The binder covered a largely nonpolar surface on a B12-binding domain-containing protein from Candidatus Taylorbacteria. Helices, loops and short stretches of strand formed this surface, and charged side chains lay around it. The binder was a helical miniprotein of 89 residues.

Target sequence: MQTKRIACFGRHDGVLGDFDYDSMAMVKTLLREEGMELVELTEKDSHEHVVASREVDAFVFSGSIGSRDHQILRYLIGQNQDPSAEKRRRIAVVLGVASPREIFFHGHWVQELRKYPFTLATYIPLLAVRFVCE

Starting binder sequence: MKEEVKEMMVFAVEIAFGKKMGEKAKKILDKASDENIEEVEKAAKEIKELLKEEFKDDPELLPHAMVIANKAIGIIGAKAREKQAKKNQ

The predicted pose of the binder on its target:
């Protein structure tokens, strides 16, 4: 029962007819229920400080993920590939189910992400939370 | 490979529940013709039963799994019915 510090990136999406699908709110609620500490971003330089901080144990990307969040995601995946890294930090991506076309794109992207260690992409916030809390 | 309803269902299960569950879903869907909506809908119901059985011992996860499964199947089913309606014109 180890408290971890989890950083969450992304923005709340508008609800597409299902409030239970607000993945960022669900992820944060579930993380707090697990006793995890949420690392909150400040307004300006929080991304770089959070990513560089040894005090952040894992990352969740959820909701509306902008281009800066994608850049950070790629950096973190690359950091886990670096054999000289002291530790591996788990990365979870919570995707939204919205349209048939998105399911197709998500499928191909998940298959690519599966090639990287310590990385999970899923539609289910609870699975993402369990992954980063391990 | 336009509008393959079965492939979209396999992707949705794989994204939600992992590669093993996606492979199990694919085996169920291989029995259905992509051109026969009744067979695809029957396979979708079988996939929902597979999820219920697989996660019956995880009561915290099961409701989340069923919400996502119902949403994904609904979206994909609507697409399949739209495709069939165009073929029947």
């Amino acid at each position: 029962m180890q408290t971890k510090r989890i950083a969450c990136f992304g923005r709340h999406d508008g609800v597409l007819g299902d409030f239970d699908y607000d993945s960022m709110a669900m992820v944060k609620t579930l993380l707090r229920e697990e006793g995890m500490e949420l690392v909150e971003l400040t307004e300006k330089d929080s991304h770089e400080h959070v990513v560089a901080s040894r005090e952040v144990d894992a990352f969740v990307f959820s909701g509306s993920i902008g281009s800066r969040d994608h850049q950070i995601l790629r950096y973190l995946i690359g950091q886990n590939q670096d054999p000289s890294a002291e530790k591996r930090r788990r990365i979870a991506v919570v995707l939204g189910v919205a349209s048939p076309r998105e399911i197709f794109f998500h499928g191909h992207w998940v298959q690519e992400l599966r090639k990287y260690p310590f990385t999970l992409a899923t539609y289910i916030p609870l699975l993402a939370v369990r992954f980063v809390c391990e | 490979m336009k509008e393959e309803v079965k492939e979209m269902m396999v992707f949705a299960v794989e994204i939600a529940f992992g590669k093993k569950m996606g492979e199990k879903a694919k085996k169920i869907l291989d029995k259905a013709s992509d051109e026969n909506i009744e067979e695809v809908e029957k396979a979708a119901k079988e996939i929902k039963e597979l999820l219920k059985e697989e996660f019956k011992d995880d009561p915290e996860l099961l409701p989340h799994a069923m919400v996502i499964a119902n949403k994904a199947i609904g979206i994909i089913g609507a697409k399949a019915r739209e495709k069939q309606a165009k073929k029947n014109q």

All structures and outcomes here were computed, and none was measured. At the start, binder helix 1 lay against the target from P100 to R114 and along T122 to I124. Binder helix 4 reached target Y21, V97 to P100 and L126, while acidic residues in the loop before it paired with target R130.

## Design 1: Positions 8, 75 and 76

Together, M8E, I75A and I76V were predicted to hurt binding severely compared with the starting design. Binder M8 had rested on target P100, I75 on target V97 through P100, and I76 on target I103. The variant could not be placed reliably on the target, so its new contacts were unknown. Adding a charge and shortening two side chains probably left this nonpolar patch poorly covered.

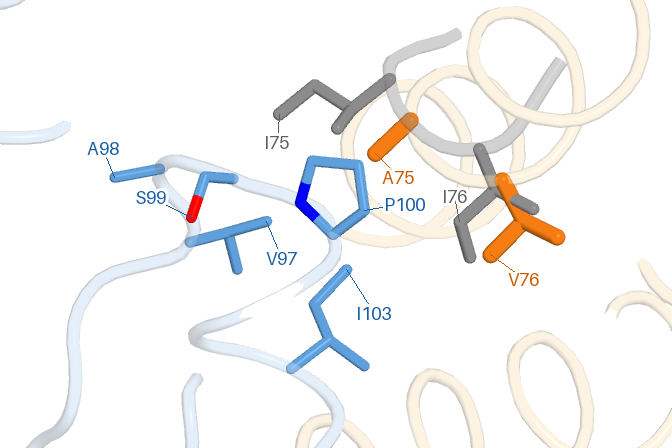
I75A and I76V, overlaid on the earlier pose near target V97 to P100 and I103, with old side chains gray, new ones orange and target residues blue. Only one of the repeated predictions is pictured each time, with dashes for its possible hydrogen bonds; only those that persist from model to model count as bonds in the text.

## Design 2: Positions 11, 60 and 67

The variant carrying F11E, E60I and V67T was predicted to bind far worse, and it had no dependable binding mode. Binder F11 had covered target F104, G107 and H108, where a carboxylate would be costly to bury. E60I removed the charge that had paired with target R130, while binder V67 had made no lasting contact. The separate effects could not be distinguished.

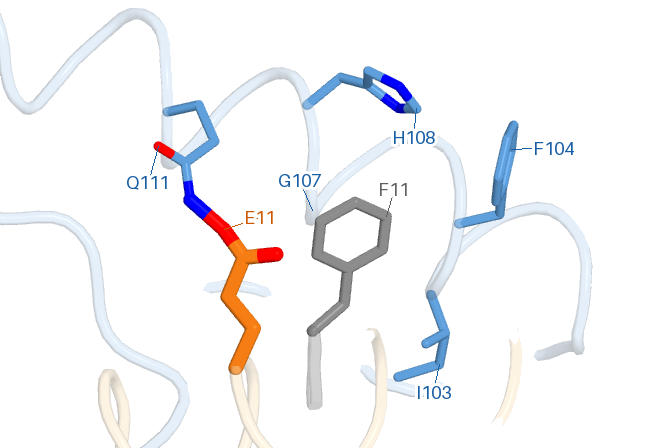
F11E beside target I103, F104, G107 and H108.

## Design 3: Positions 14, 58 and 68

With E14R, D58E and I68L, the modelled complex seemed much more loosely bound, and its arrangement was uncertain. Binder E14 had formed a salt bridge with target R114, so an arginine there plausibly turned attraction into repulsion. The other mutations were conservative, but could have disturbed binder D58's pairing with target R130 or I68's fit against target Y21, Y123 and I124.

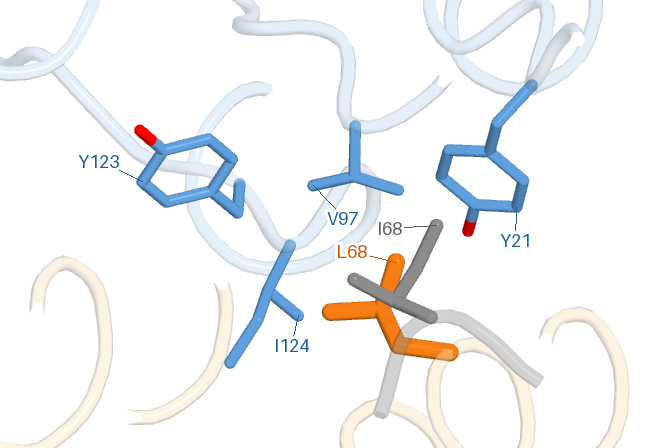
I68L among target Y21, V97, Y123 and I124.

## Design 4: Positions 14 and 60

The binder with E14D and E60K was predicted to outbind the starting design. The shorter D14 kept the salt bridge to target R114 and added a backbone hydrogen bond with it. Binder K60 still touched target L126 but exchanged target R130 for E33 as its charged partner, showing that this position could reach either sign of charge. Binder E4 also gained contact with target F104. Either mutation might have supplied the benefit, and both were carried forward.

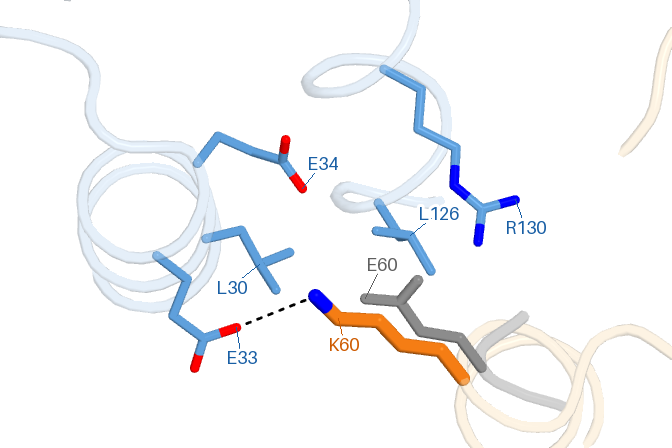
E60K near target E33, E34, L126 and R130.

## Design 5: Positions 11 and 14

After F11M and D14L, the predicted interface was much less stable than that of the best design so far, design 4. No trustworthy pose emerged. Leucine could not reproduce binder D14's salt bridge to target R114, a plausible cost. Methionine remained nonpolar, but its flexible chain may have fitted the target helix differently from binder F11.

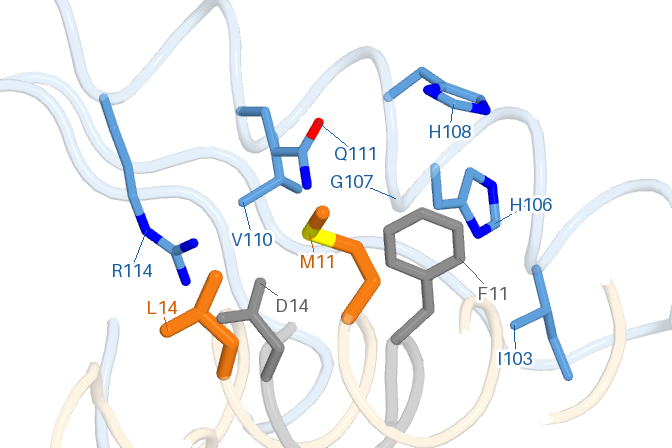
F11M and D14L, overlaid on the earlier pose near target I103, G107, H108 and R114.

## Design 6: Positions 4, 14 and 16

Introduced together, E4R, D14E and A16Y sharply lowered the predicted affinity and left the binder's position unresolved. Binder A16 had lain against target Y123 and I124, with a backbone hydrogen bond to T122. Such a close approach probably left little room for tyrosine. D14E also reversed an earlier change, and E4R altered a residue touching target F104.

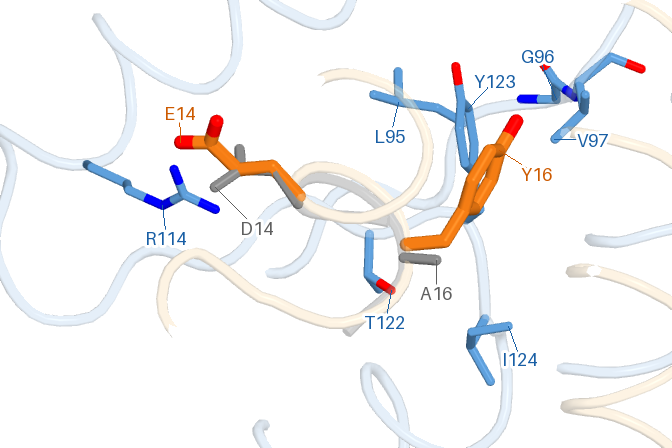
A16Y and D14E, overlaid on the earlier pose near target R114, T122, Y123 and I124.

## Design 7: Positions 1, 15 and 58

The combination of M1L, I15Y and D58N was predicted to hurt binding badly, with no well-defined complex. Binder I15 had nestled among target H106, G107, V110, T122 and Y123, a space that a larger, partly polar ring might not fit. D58N removed the charge facing target R130. Binder M1 had made no persistent contact.

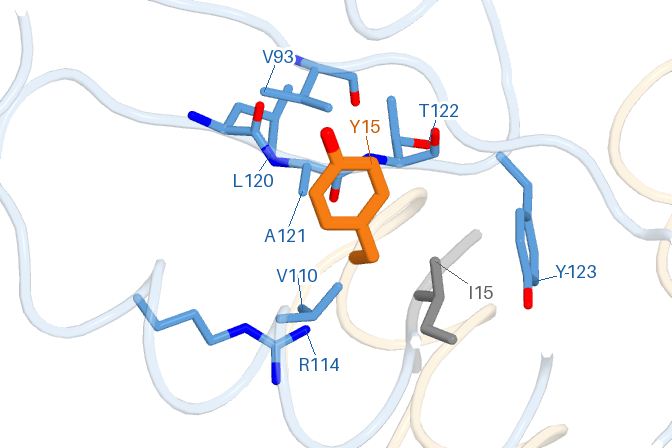
I15Y, overlaid on the earlier pose near target V110, R114, T122 and Y123.

## Design 8: Positions 11, 19 and 64

The variant carrying F11I, K19E and H64Q was predicted to bind better than design 4. Binder I11 met target I103 and F104, whereas the ring had covered F104, G107 and H108. Binder K19 had only grazed target R114, but E19 lay against it and formed a salt bridge. Binder Q64 gave up histidine's contact with target M26, stayed against L126 and hydrogen bonded to that residue's backbone.

The new polar interactions plausibly outweighed the packing lost elsewhere by binder I15, K60 and I68. All three mutations were kept, although none was tested alone.

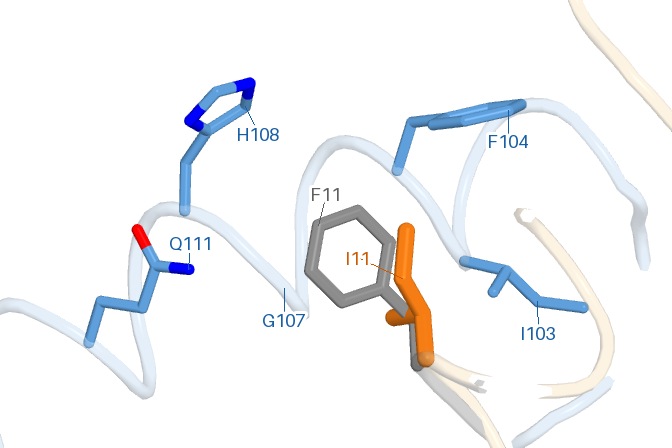
F11I beside target I103, F104, G107 and H108.

## Design 9: Positions 14, 16 and 68

With D14E, A16E and I68M, the modelled complex seemed far more loosely bound than design 8. Binder E14 retained the salt bridge to target R114 but lost the backbone hydrogen bond. Binder E16 bonded to the backbone of target Y123, while the bond to T122 disappeared. Binder M68 spread from target I124 onto Y21, V97 and Y123, yet I11 lost contact with target I103 and F104. Helix 1 may have shifted at a cost that the extra packing could not repay.

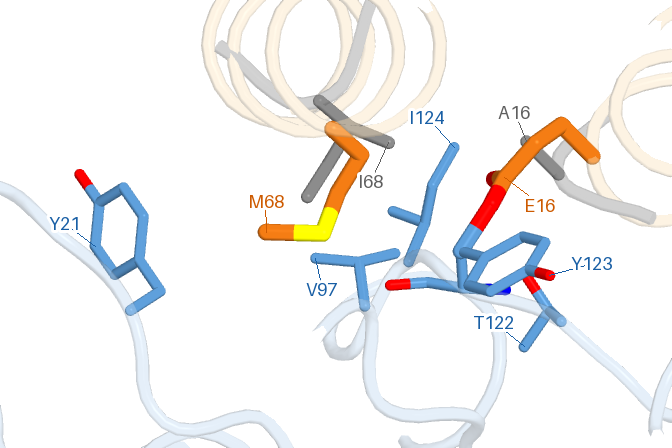
A16E and I68M near target Y21, V97 and T122 to I124.

## Design 10: Positions 58, 61 and 75

The binder with D58R, L61Y and I75V fell far short of the best design so far in predicted binding, and could not be positioned with confidence. D58R put a positive charge opposite target R130. L61Y enlarged a side chain resting on target L126 and L127, and I75V trimmed the one covering target V97 through P100. Repulsion, crowding and lost packing were all possible causes.

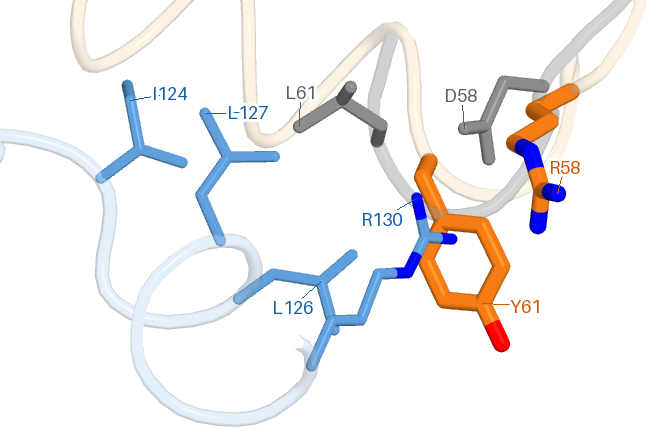
L61Y and D58R, overlaid on the earlier pose near target L126, L127 and R130.

## Design 11: Positions 16 and 39

After A16V and E39M, the interface was predicted to be much less stable. Binder position 39 made no lasting target contact in either form, which pointed toward position 16. Valine still touched target Y123 and I124, but the backbone hydrogen bond to T122 was gone, as was binder E19's salt bridge to target R114. Even this modest enlargement may have pushed the backbones apart.

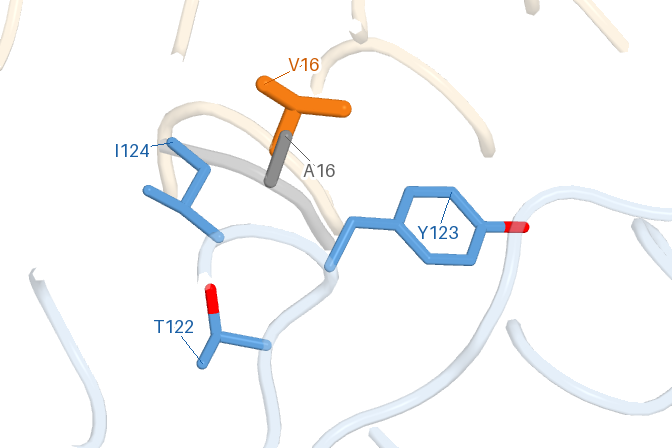
A16V against target T122, Y123 and I124.

## Design 12: Positions 16, 58 and 75

Introduced into design 8, A16F, D58E and I75L greatly reduced the predicted affinity, and no credible pose was found. Phenylalanine again put bulk where binder A16 had closely approached target T122 to I124. The other mutations preserved charge or nonpolar character, but changed the shapes presented to target R130 and V97 through P100.

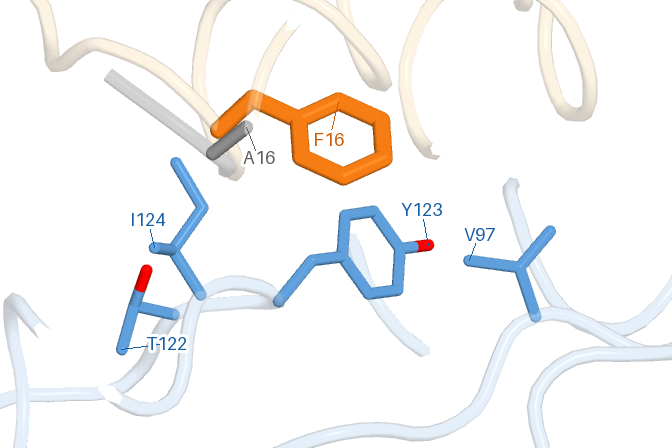
A16F near target V97, T122, Y123 and I124.

## Design 13: Positions 18 and 72

Together, G18W and A72W were predicted to hurt binding greatly. The original binder residues had merely brushed target R114 and V97, respectively. Binder W18 now lay against target R114, L120 and A121, and W72 reached target Y123. However, binder E19 lost both its packing and its salt bridge with R114. The ring at 18 may have displaced that partner, or removing glycine may have strained the loop.

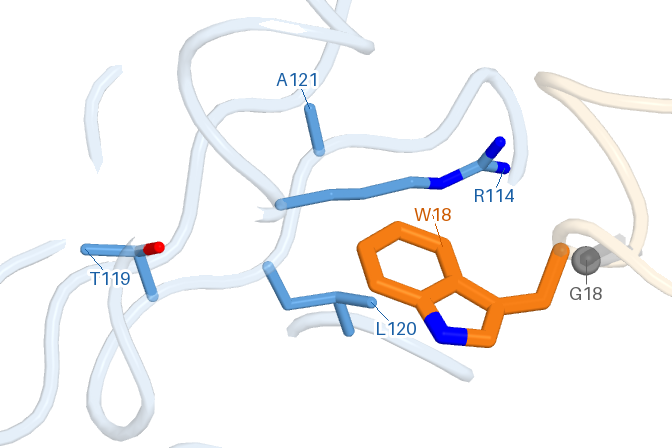
G18W beside target R114, L120 and A121.

## Design 14: Positions 20, 79 and 82

The variant carrying K20E, K79Y and E82K was predicted to bind better than design 8. Binder Y79 rested on target P100, as lysine had, and binder positions 20 and 82 remained without lasting target contacts. Aromatic rings often stack well on proline, but the unchanged contacts did not explain the gain. All three mutations were carried forward.

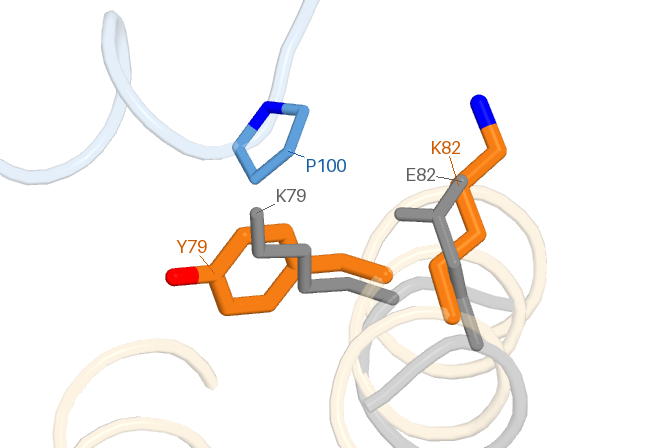
K79Y and E82K, shown with target P100.

## Design 15: Positions 16, 76 and 79

With A16L, I76A and Y79W, the modelled complex seemed much more loosely bound than design 14. Binder L16 touched target Y123 and I124 but, like valine and glutamate before it, lacked the backbone hydrogen bond to T122. Binder A76 no longer reached target I103. These losses probably outweighed gains such as binder W79's reach from target P100 onto F104.

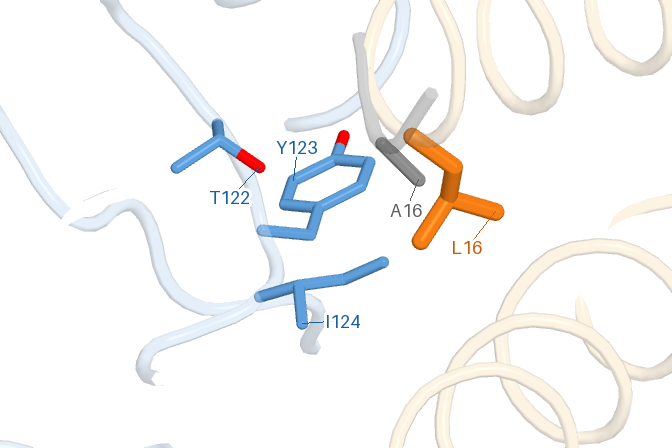
A16L against target T122, Y123 and I124.

## Design 16: Positions 7, 60 and 72

The binder with E7R, K60R and A72I roughly matched the best design so far in predicted binding. Binder R7 touched target F104, as glutamate had. Binder R60 kept the salt bridge to target E33, added one to E34 and touched L126, while binder I72 reached target Y123. The added contacts brought no clear benefit, perhaps because exposed salt bridges compete with water. These mutations were not kept.

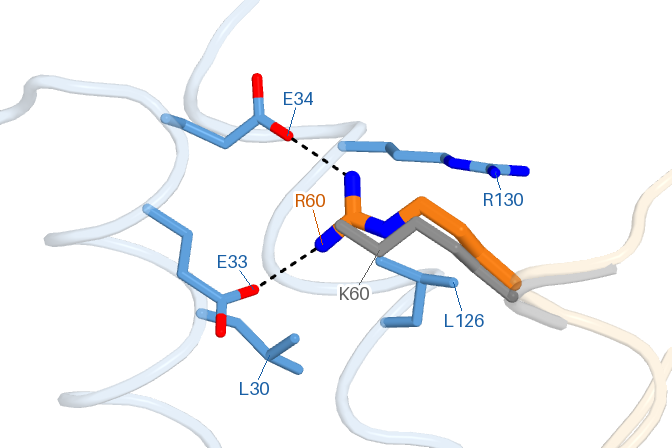
K60R near target E33, E34, L126 and R130.

## What the predictions favored

Design 14 was the best overall, with a confidently modelled interface and far better predicted binding than the start. It carried F11I, E14D, K19E, K20E, E60K, H64Q, K79Y and E82K.

Final binder sequence: MKEEVKEMMVIAVDIAFGEEMGEKAKKILDKASDENIEEVEKAAKEIKELLKEEFKDDPKLLPQAMVIANKAIGIIGAYARKKQAKKNQ

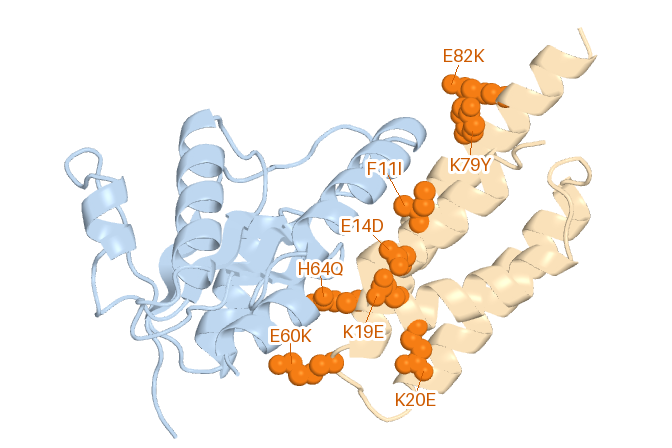
The whole final complex, with the target pale blue, the binder pale orange and side chains that differ from the start shown as orange spheres.

The predictions favored a nonpolar center, with binder I15 against target H106, V110, T122 and Y123, and binder F17, L61 and I68 along target I124 to L127. Binder M8, I11, I75, I76 and Y79 covered target V97 through P100, I103 and F104. Alanine at binder position 16 appeared especially valuable, since every design with a larger residue there fared far worse, probably by disrupting the backbone hydrogen bond to target T122.

Around this center, the models favored complementary polar groups. Binder D14 and E19 paired with target R114, binder D58 with target R130, and binder K71 with target D20. Lysine or arginine at binder position 60 suited target E33, and binder Q64 bonded to the backbone of target L126.

Because mutations came in groups, the cautions remained inferences. The predictions argued against bulk at binder position 16, large rings at 15 or 18, shorter side chains at 75 and 76, and loss of negative charge at 14 or 58. Extra contacts were a poor trade when they came at the expense of the interactions with target T122 or R114.